Interviewer: The target is the cell shape determination protein CcmA from Burkholderiaceae: MTDNNPKGSLFVGEGVIVKGTFEVPEMAVVAGLVEGELNTKEVLVDTSGIVNGRINAEVVEIRGEVTQGLHVTNHLNVRSSAKITGLTQYAEMSVEKGAKLSGELRVIDATPPSTSYSSSSTQDYSSSNSSDDE

The starting minibinder is: SFYSKVEAERIEPDGTRYTVPVDLSKYPGSLSLYAKRKNGKPIFVVYNIDTGEETEYEMEKVKPPQ

In silico complex, binder last:
Amino acid sequence: MTDNNPKGSLFVGEGVIVKGTFEVPEMAVVAGLVEGELNTKEVLVDTSGIVNGRINAEVVEIRGEVTQGLHVTNHLNVRSSAKITGLTQYAEMSVEKGAKLSGELRVIDATPPSTSYSSSSTQDYSSSNSSDDE
Amino acid sequence: SFYSKVEAERIEPDGTRYTVPVDLSKYPGSLSLYAKRKNGKPIFVVYNIDTGEETEYEMEKVKPPQ
């Protein structure tokens, strides 16, 4: 049983300007103009979209324009039509030919796995506890 | 999640600005925000994708600074 708490995505249509702080549990798609702060898991700034403010997310794709700041903890995909200005912090970044980036780029530590980097999370696979407990 | 109140704006092709404050925190689920026109006025729409419910907000013209 998949538990997707909390849920919700936000779509900002072309020709609309919204100003404020947005806490979006899953994904934001920006085809209009967002001013302020956008906190979510995934962002798509579409070709017509503009974010004038700070984006904090895990996965981001930029086809339009972002100013001020990006803080991307997993992957930032910058498409050829994109224009990014300001401080861009990222763990991984893919940039298509033609994209315009100006300002500071800063690599961040993506995330250490919780304690197991070898994917032998099986340190507790002996969770069978078949040992002498019986 | 906790949303703050936001200001929705629309700028018409002739440069006229319209605005309306909206409290997004009262709309759970997935939202689509867009504008449409009614009787020559822009209307800001909050569409709940999960329920299909739609709330329309009449927007007010912003007097430009002189």

Designer: All structures and effects of sequence changes here are inferred from predictions, not measured.

Interviewer: Does the binder's E9->A/S30->L variant lose affinity for the target?

Designer: Yes, predicted affinity falls sharply, and no reliable pose emerges. Alanine cannot keep E9's salt bridge to target K19, and leucine lacks the hydroxyl that bonds S30 to the backbone of target S9. Either loss could matter.

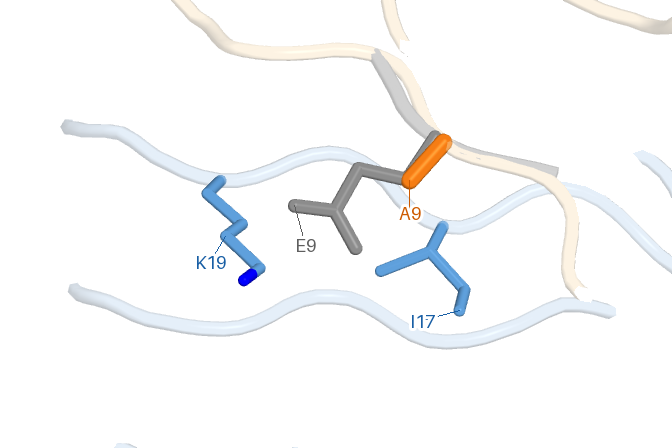
E9->A overlaid on the earlier pose near target I17 and K19, with the old side chain gray, the new orange and target residues blue. Here and below, any dashes link polar atoms that lie close in one sampled model; only those that persist from model to model count as bonds in the text.

Interviewer: What does V6->N/L31->H do to affinity?

Designer: It greatly reduces predicted affinity, leaving the placement uncertain. Asparagine puts a polar group where valine rests against target F22. Binder L31 pairs through its backbone with target S9 and F11, which histidine might disturb.

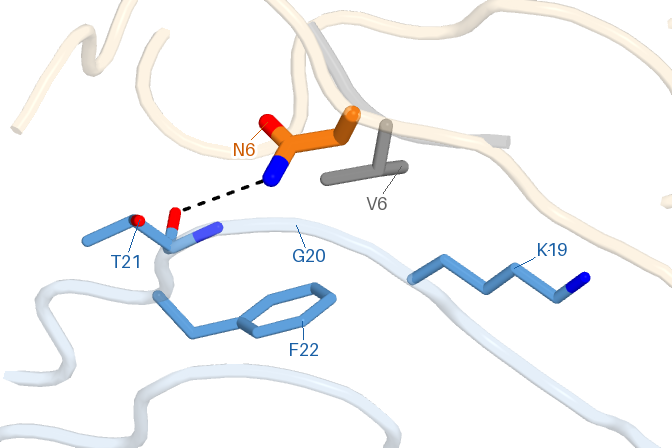
V6->N beside target K19, T21 and F22.

Interviewer: Does V6->W/S30->T make this a better binder?

Designer: No, a far worse one in the prediction, with no convincing complex. Tryptophan may be too large beside target F22, while threonine keeps a hydroxyl but could crowd target S9.

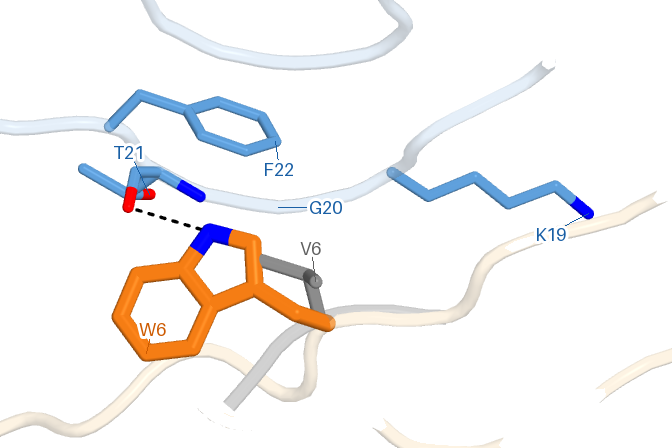
V6->W beside target K19, T21 and F22.

Interviewer: True or false: S1->P/L33->R costs some binding.

Designer: True, the predicted loss is large and the pose unresolved. Binder S1 only grazes target E23, but L33 lies against target L10 and V12, a greasy patch that probably suits a charge poorly.

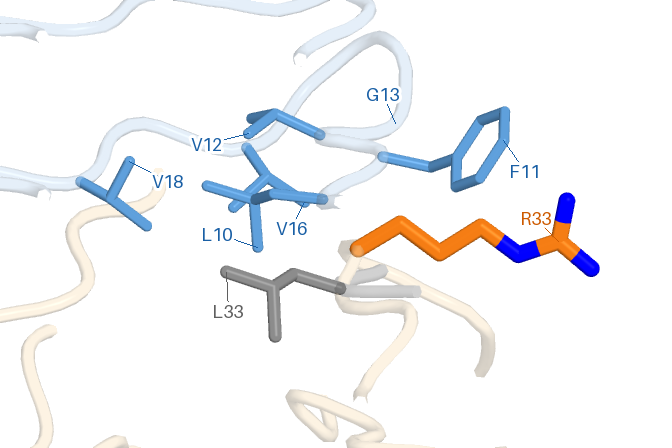
L33->R overlaid on the earlier pose near target L10, V12 and V18.

Interviewer: Would L24->D/S30->Q/L33->W help or hurt?

Designer: Hurt badly, by prediction, with no dependable pose. A charge replaces the leucine against target F22, a longer side chain replaces the serine bonded to target S9, and a bulky ring arrives by target L10 and V12. Their effects cannot be separated.

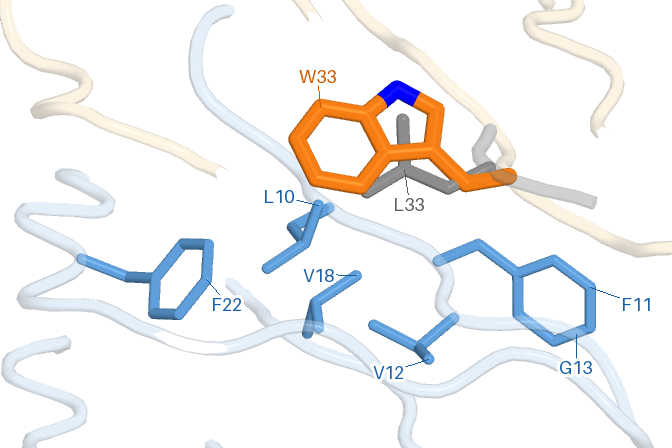
L33->W near target L10, V12, V18 and F22.

Interviewer: Does V6->I/K38->R lose affinity?

Designer: No, it gains predicted affinity and becomes the current lead. Isoleucine keeps valine's contact with target F22 and also reaches V18 and K19. Binder position 38 makes no lasting contact either way, so fuller packing at 6 is the likelier cause, though this step doesn't isolate it.

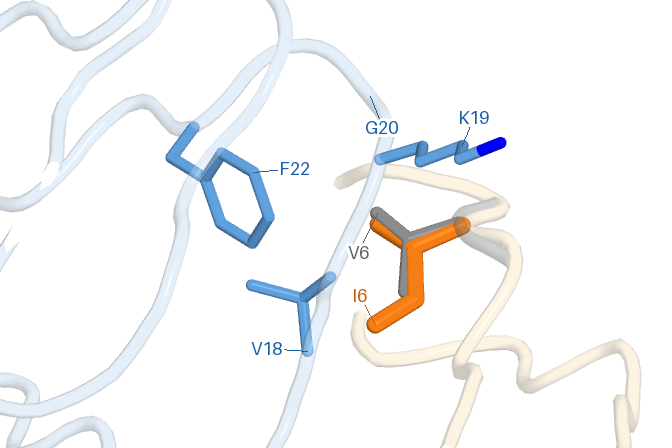
V6->I among target V18, K19 and F22.

Interviewer: What does S32->A/L33->V do to affinity?

Designer: It raises predicted affinity, so both swaps carry forward. The contacts don't show why. Binder position 32 still just brushes target F11, and valine keeps leucine's packing against target L10 and V12 and its backbone bonds to F11 and G13.

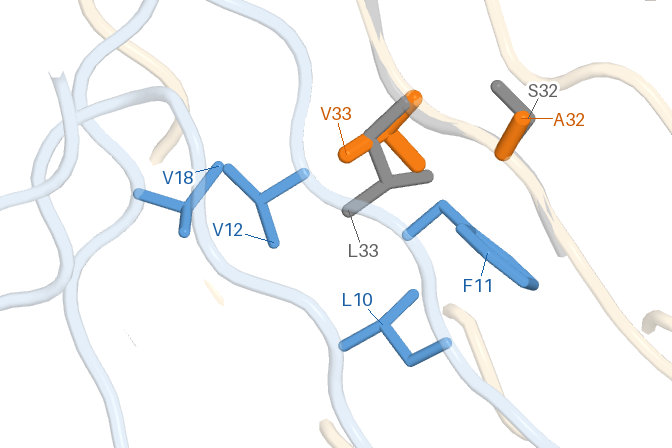
S32->A/L33->V beside target L10, F11, V12 and V18.

Interviewer: Does E9->N/L24->Q make a better binder?

Designer: No, predicted binding is much worse, with no trustworthy pose. Neutral asparagine cannot replace E9's salt bridge to target K19. Glutamine also adds polarity where L24 lightly touches target L10 and F22.

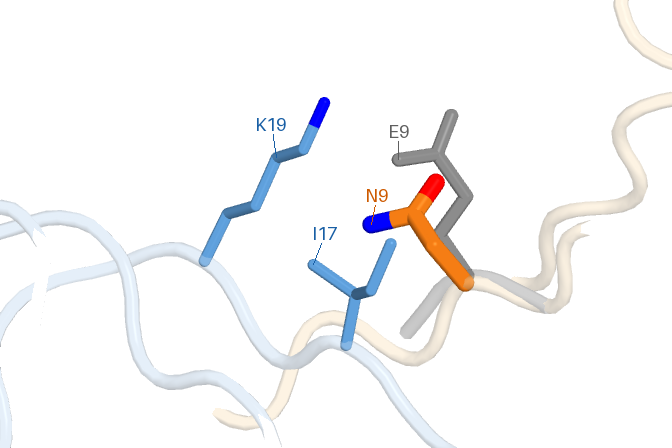
E9->N overlaid on the earlier pose near target I17 and K19.

Interviewer: True or false: R10->H/L31->I/F44->M costs binding.

Designer: True, predicted binding drops steeply, and the new contacts are uncertain. In the current lead, R10 bonds to the backbone of target G15, L31 pairs with target S9 and F11, and F44 meets target V18. Histidine's shorter reach, isoleucine's branching or the lost aromatic ring could each contribute.

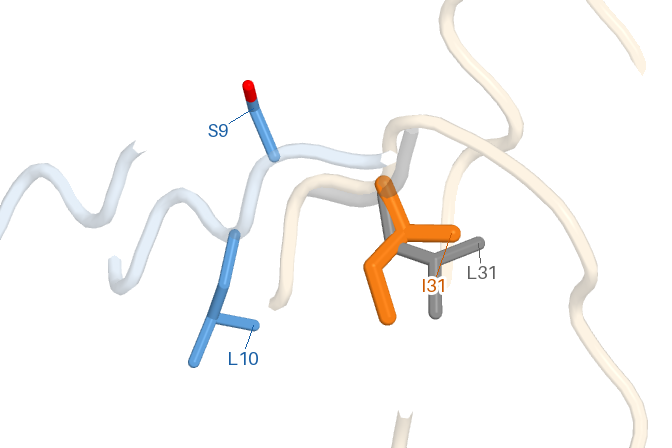
L31->I beside target S9 and L10.

Interviewer: Would I6->E/A8->M help or hurt?

Designer: Hurt, with a large predicted loss. Glutamate still touches target F22 but gives up V18 and K19. Methionine gains packing against target V18, while binder F44 shifts from there to target V16. A charge on this hydrophobic surface is a plausible problem.

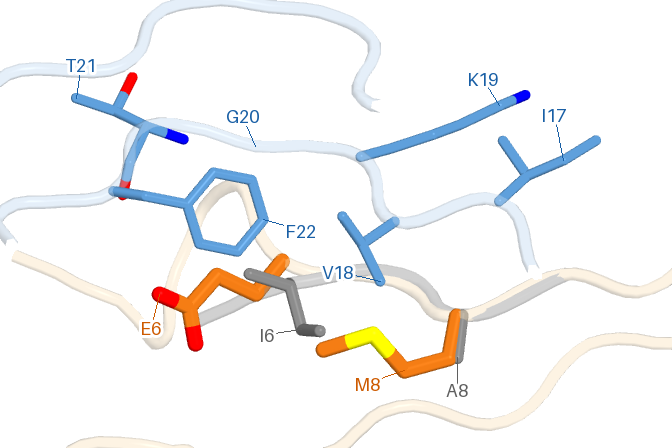
I6->E/A8->M along target I17 through F22.

Interviewer: Does L24->F/L31->S/V33->L lose affinity?

Designer: Yes, much of its predicted affinity, although binder positions 31 and 33 keep their backbone bonds. Position 24 loses its faint touch on target L10 and F22, and binder I6 loses target K19. Serine may support the strand less well, but these small contact changes hardly explain the drop.

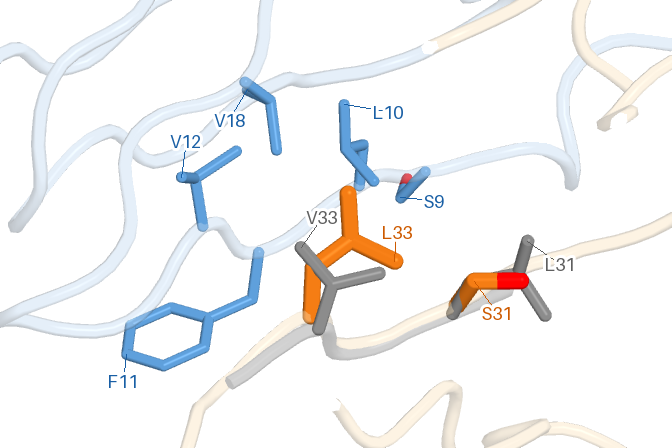
L31->S/V33->L near target S9 through V12 and V18.

Interviewer: What does F2->R/E7->F/S30->Y do to affinity?

Designer: It strongly reduces predicted affinity. Arginine loses F2's packing against target G8, E23, V24 and P25. Tyrosine touches target S9 without serine's hydrogen bond, though binder G29 gains a backbone bond there. Position 7 stays paired with target K19, but binder I49 leaves target F11. Several losses may add up.

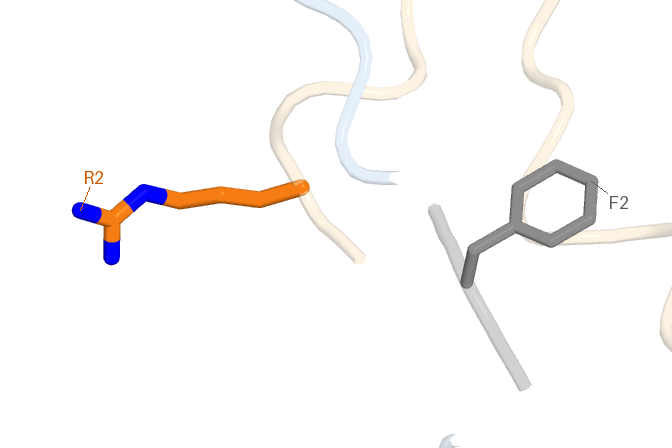
F2->R with the old binder overlaid on the new pose and no target residue near enough to draw.

Interviewer: Does I11->T/R17->V/A32->L make a better binder?

Designer: No, predicted binding is about the same, so the current lead stays. Threonine loses packing on target I17, valine removes a positive charge near target K19, and leucine settles against target F11. These may cancel, or each may matter little.

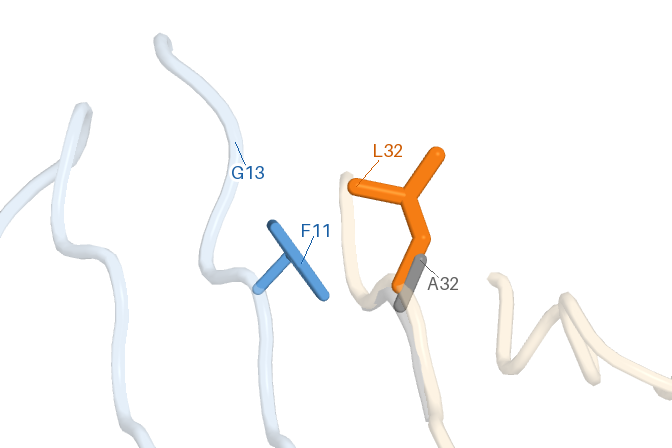
A32->L beside target F11 and G13.

Interviewer: True or false: A8->T/A32->R costs binding.

Designer: True, predicted binding weakens. Threonine, like alanine, only skims target I17 and V18. Arginine gains packing on target F11, and binder Y3 on target L10 and V24, so the contacts leave the loss unexplained.

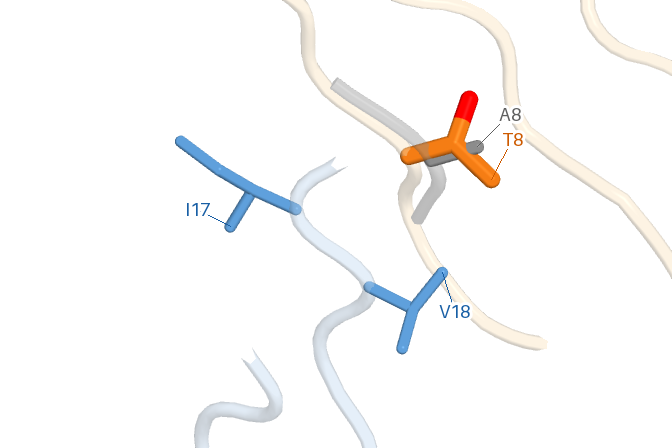
A8->T beside target I17 and V18.

Interviewer: Would G29->Y/V33->K help or hurt?

Designer: Hurt severely in the prediction, with no clear placement. Lysine brings a charge to hydrophobic target L10 and V12, as arginine does earlier. Tyrosine might also strain the binder loop where glycine passes target G8 and S9.

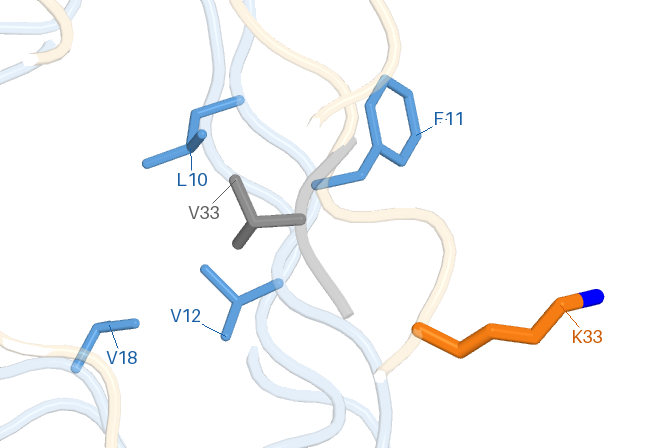
V33->K overlaid on the earlier pose near target L10, F11, V12 and V18.

Interviewer: Does A32->I lose affinity?

Designer: No, predicted affinity is roughly preserved, and the current lead stands. Isoleucine rests against target F11, which alanine hardly reaches, so extra packing there seems to bring little.

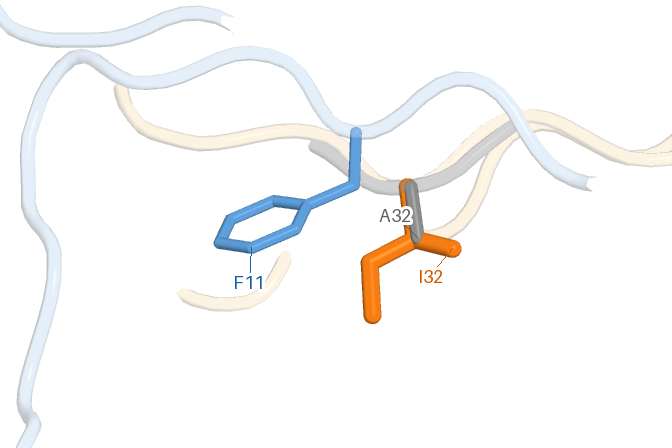
A32->I beside target F11.

Interviewer: What does F2->W/S4->M do to affinity?

Designer: It leaves predicted affinity about level, and neither swap is kept. Tryptophan loses F2's contacts. Methionine gives up serine's bond to the backbone of target T21, keeps target F22 and adds E23, which may compensate.

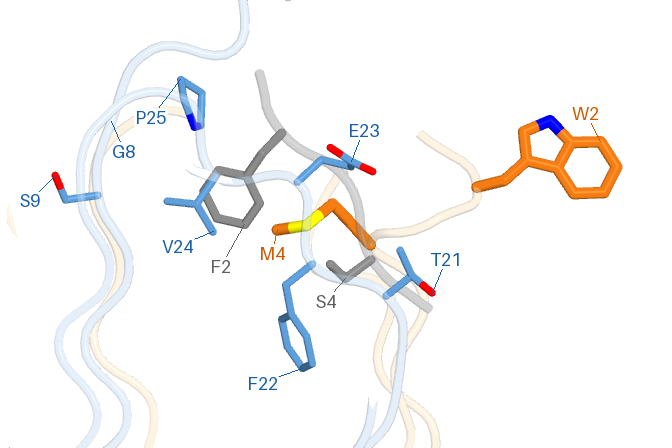
F2->W/S4->M near target G8, S9 and T21 through P25.

Interviewer: Does P28->Y/V33->L/Y47->F make a better binder?

Designer: Yes, predicted binding improves, and all three swaps join the current lead. Restored L33 keeps valine's contacts, and positions 28 and 47 make no lasting target contact before or after. Binder Y3 gains target L10 while I6 loses target K19. The cause is unclear and could lie within the binder's own fold.

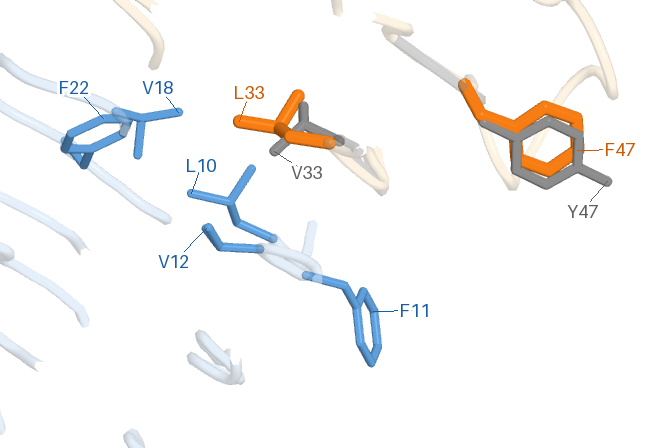
V33->L/Y47->F with target L10, V12, V18 and F22.

Interviewer: True or false: F2->P costs binding.

Designer: False, it gains predicted binding and is kept. By this step F2 lies against target P6 and P25, and proline retains only P25. Binder F44 gains target V16, while Y3 loses target L10. Proline may help by stiffening the binder's loop.

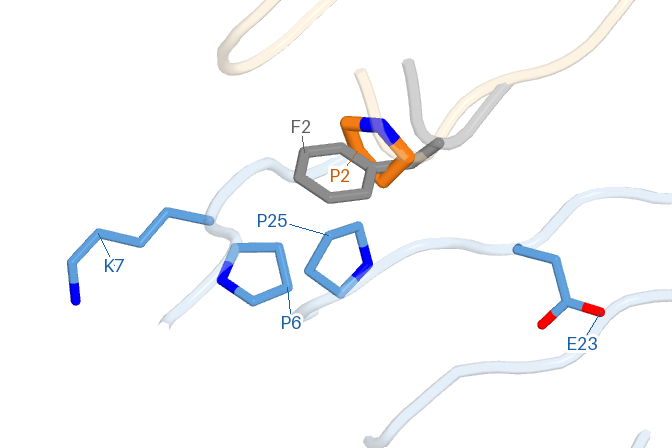
F2->P near target P6, K7, E23 and P25.

Interviewer: Which design comes out best overall?

Designer: That one, predicted to bind far better than the start, with a confidently modelled interface. It carries F2->P/V6->I/P28->Y/S32->A/K38->R/Y47->F, and its sequence is: SPYSKIEAERIEPDGTRYTVPVDLSKYYGSLALYAKRRNGKPIFVVFNIDTGEETEYEMEKVKPPQ

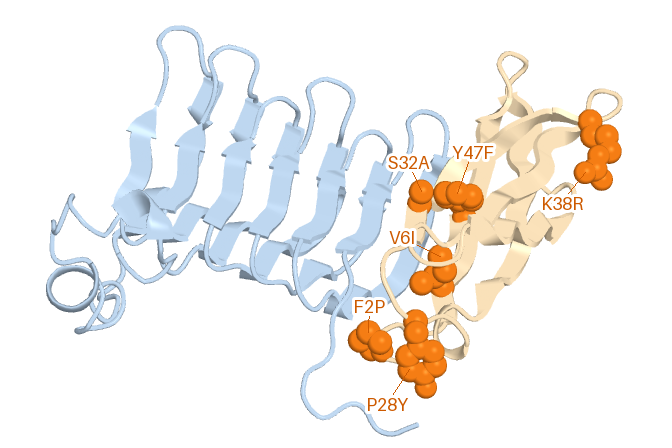
The final complex, with the target pale blue, the binder pale orange and side chains that differ from the start as orange spheres.

Interviewer: What does this target want from a binder?

Designer: The predictions favor backbone pairing along two target strands: binder E7 and E9 with target K19 and I17, and binder L31 and L33 with target S9, F11 and G13.

Around that pairing, they favor medium-sized hydrophobic side chains: isoleucine at binder position 6 against target V18 and F22, and leucine or valine at 33 against target L10 and V12. Proline suits binder position 2, while 32 tolerates alanine or isoleucine. The best design also retains binder L24, L31 and F44, the salt bridge from E9 to target K19, and S30's hydrogen bond to target S9.

The predictions argue against charges or tryptophan at binder positions 6 and 33, and against replacing E9, S30 or L31. Those swaps always come with others, so each warning rests on a recurring pattern and remains an inference.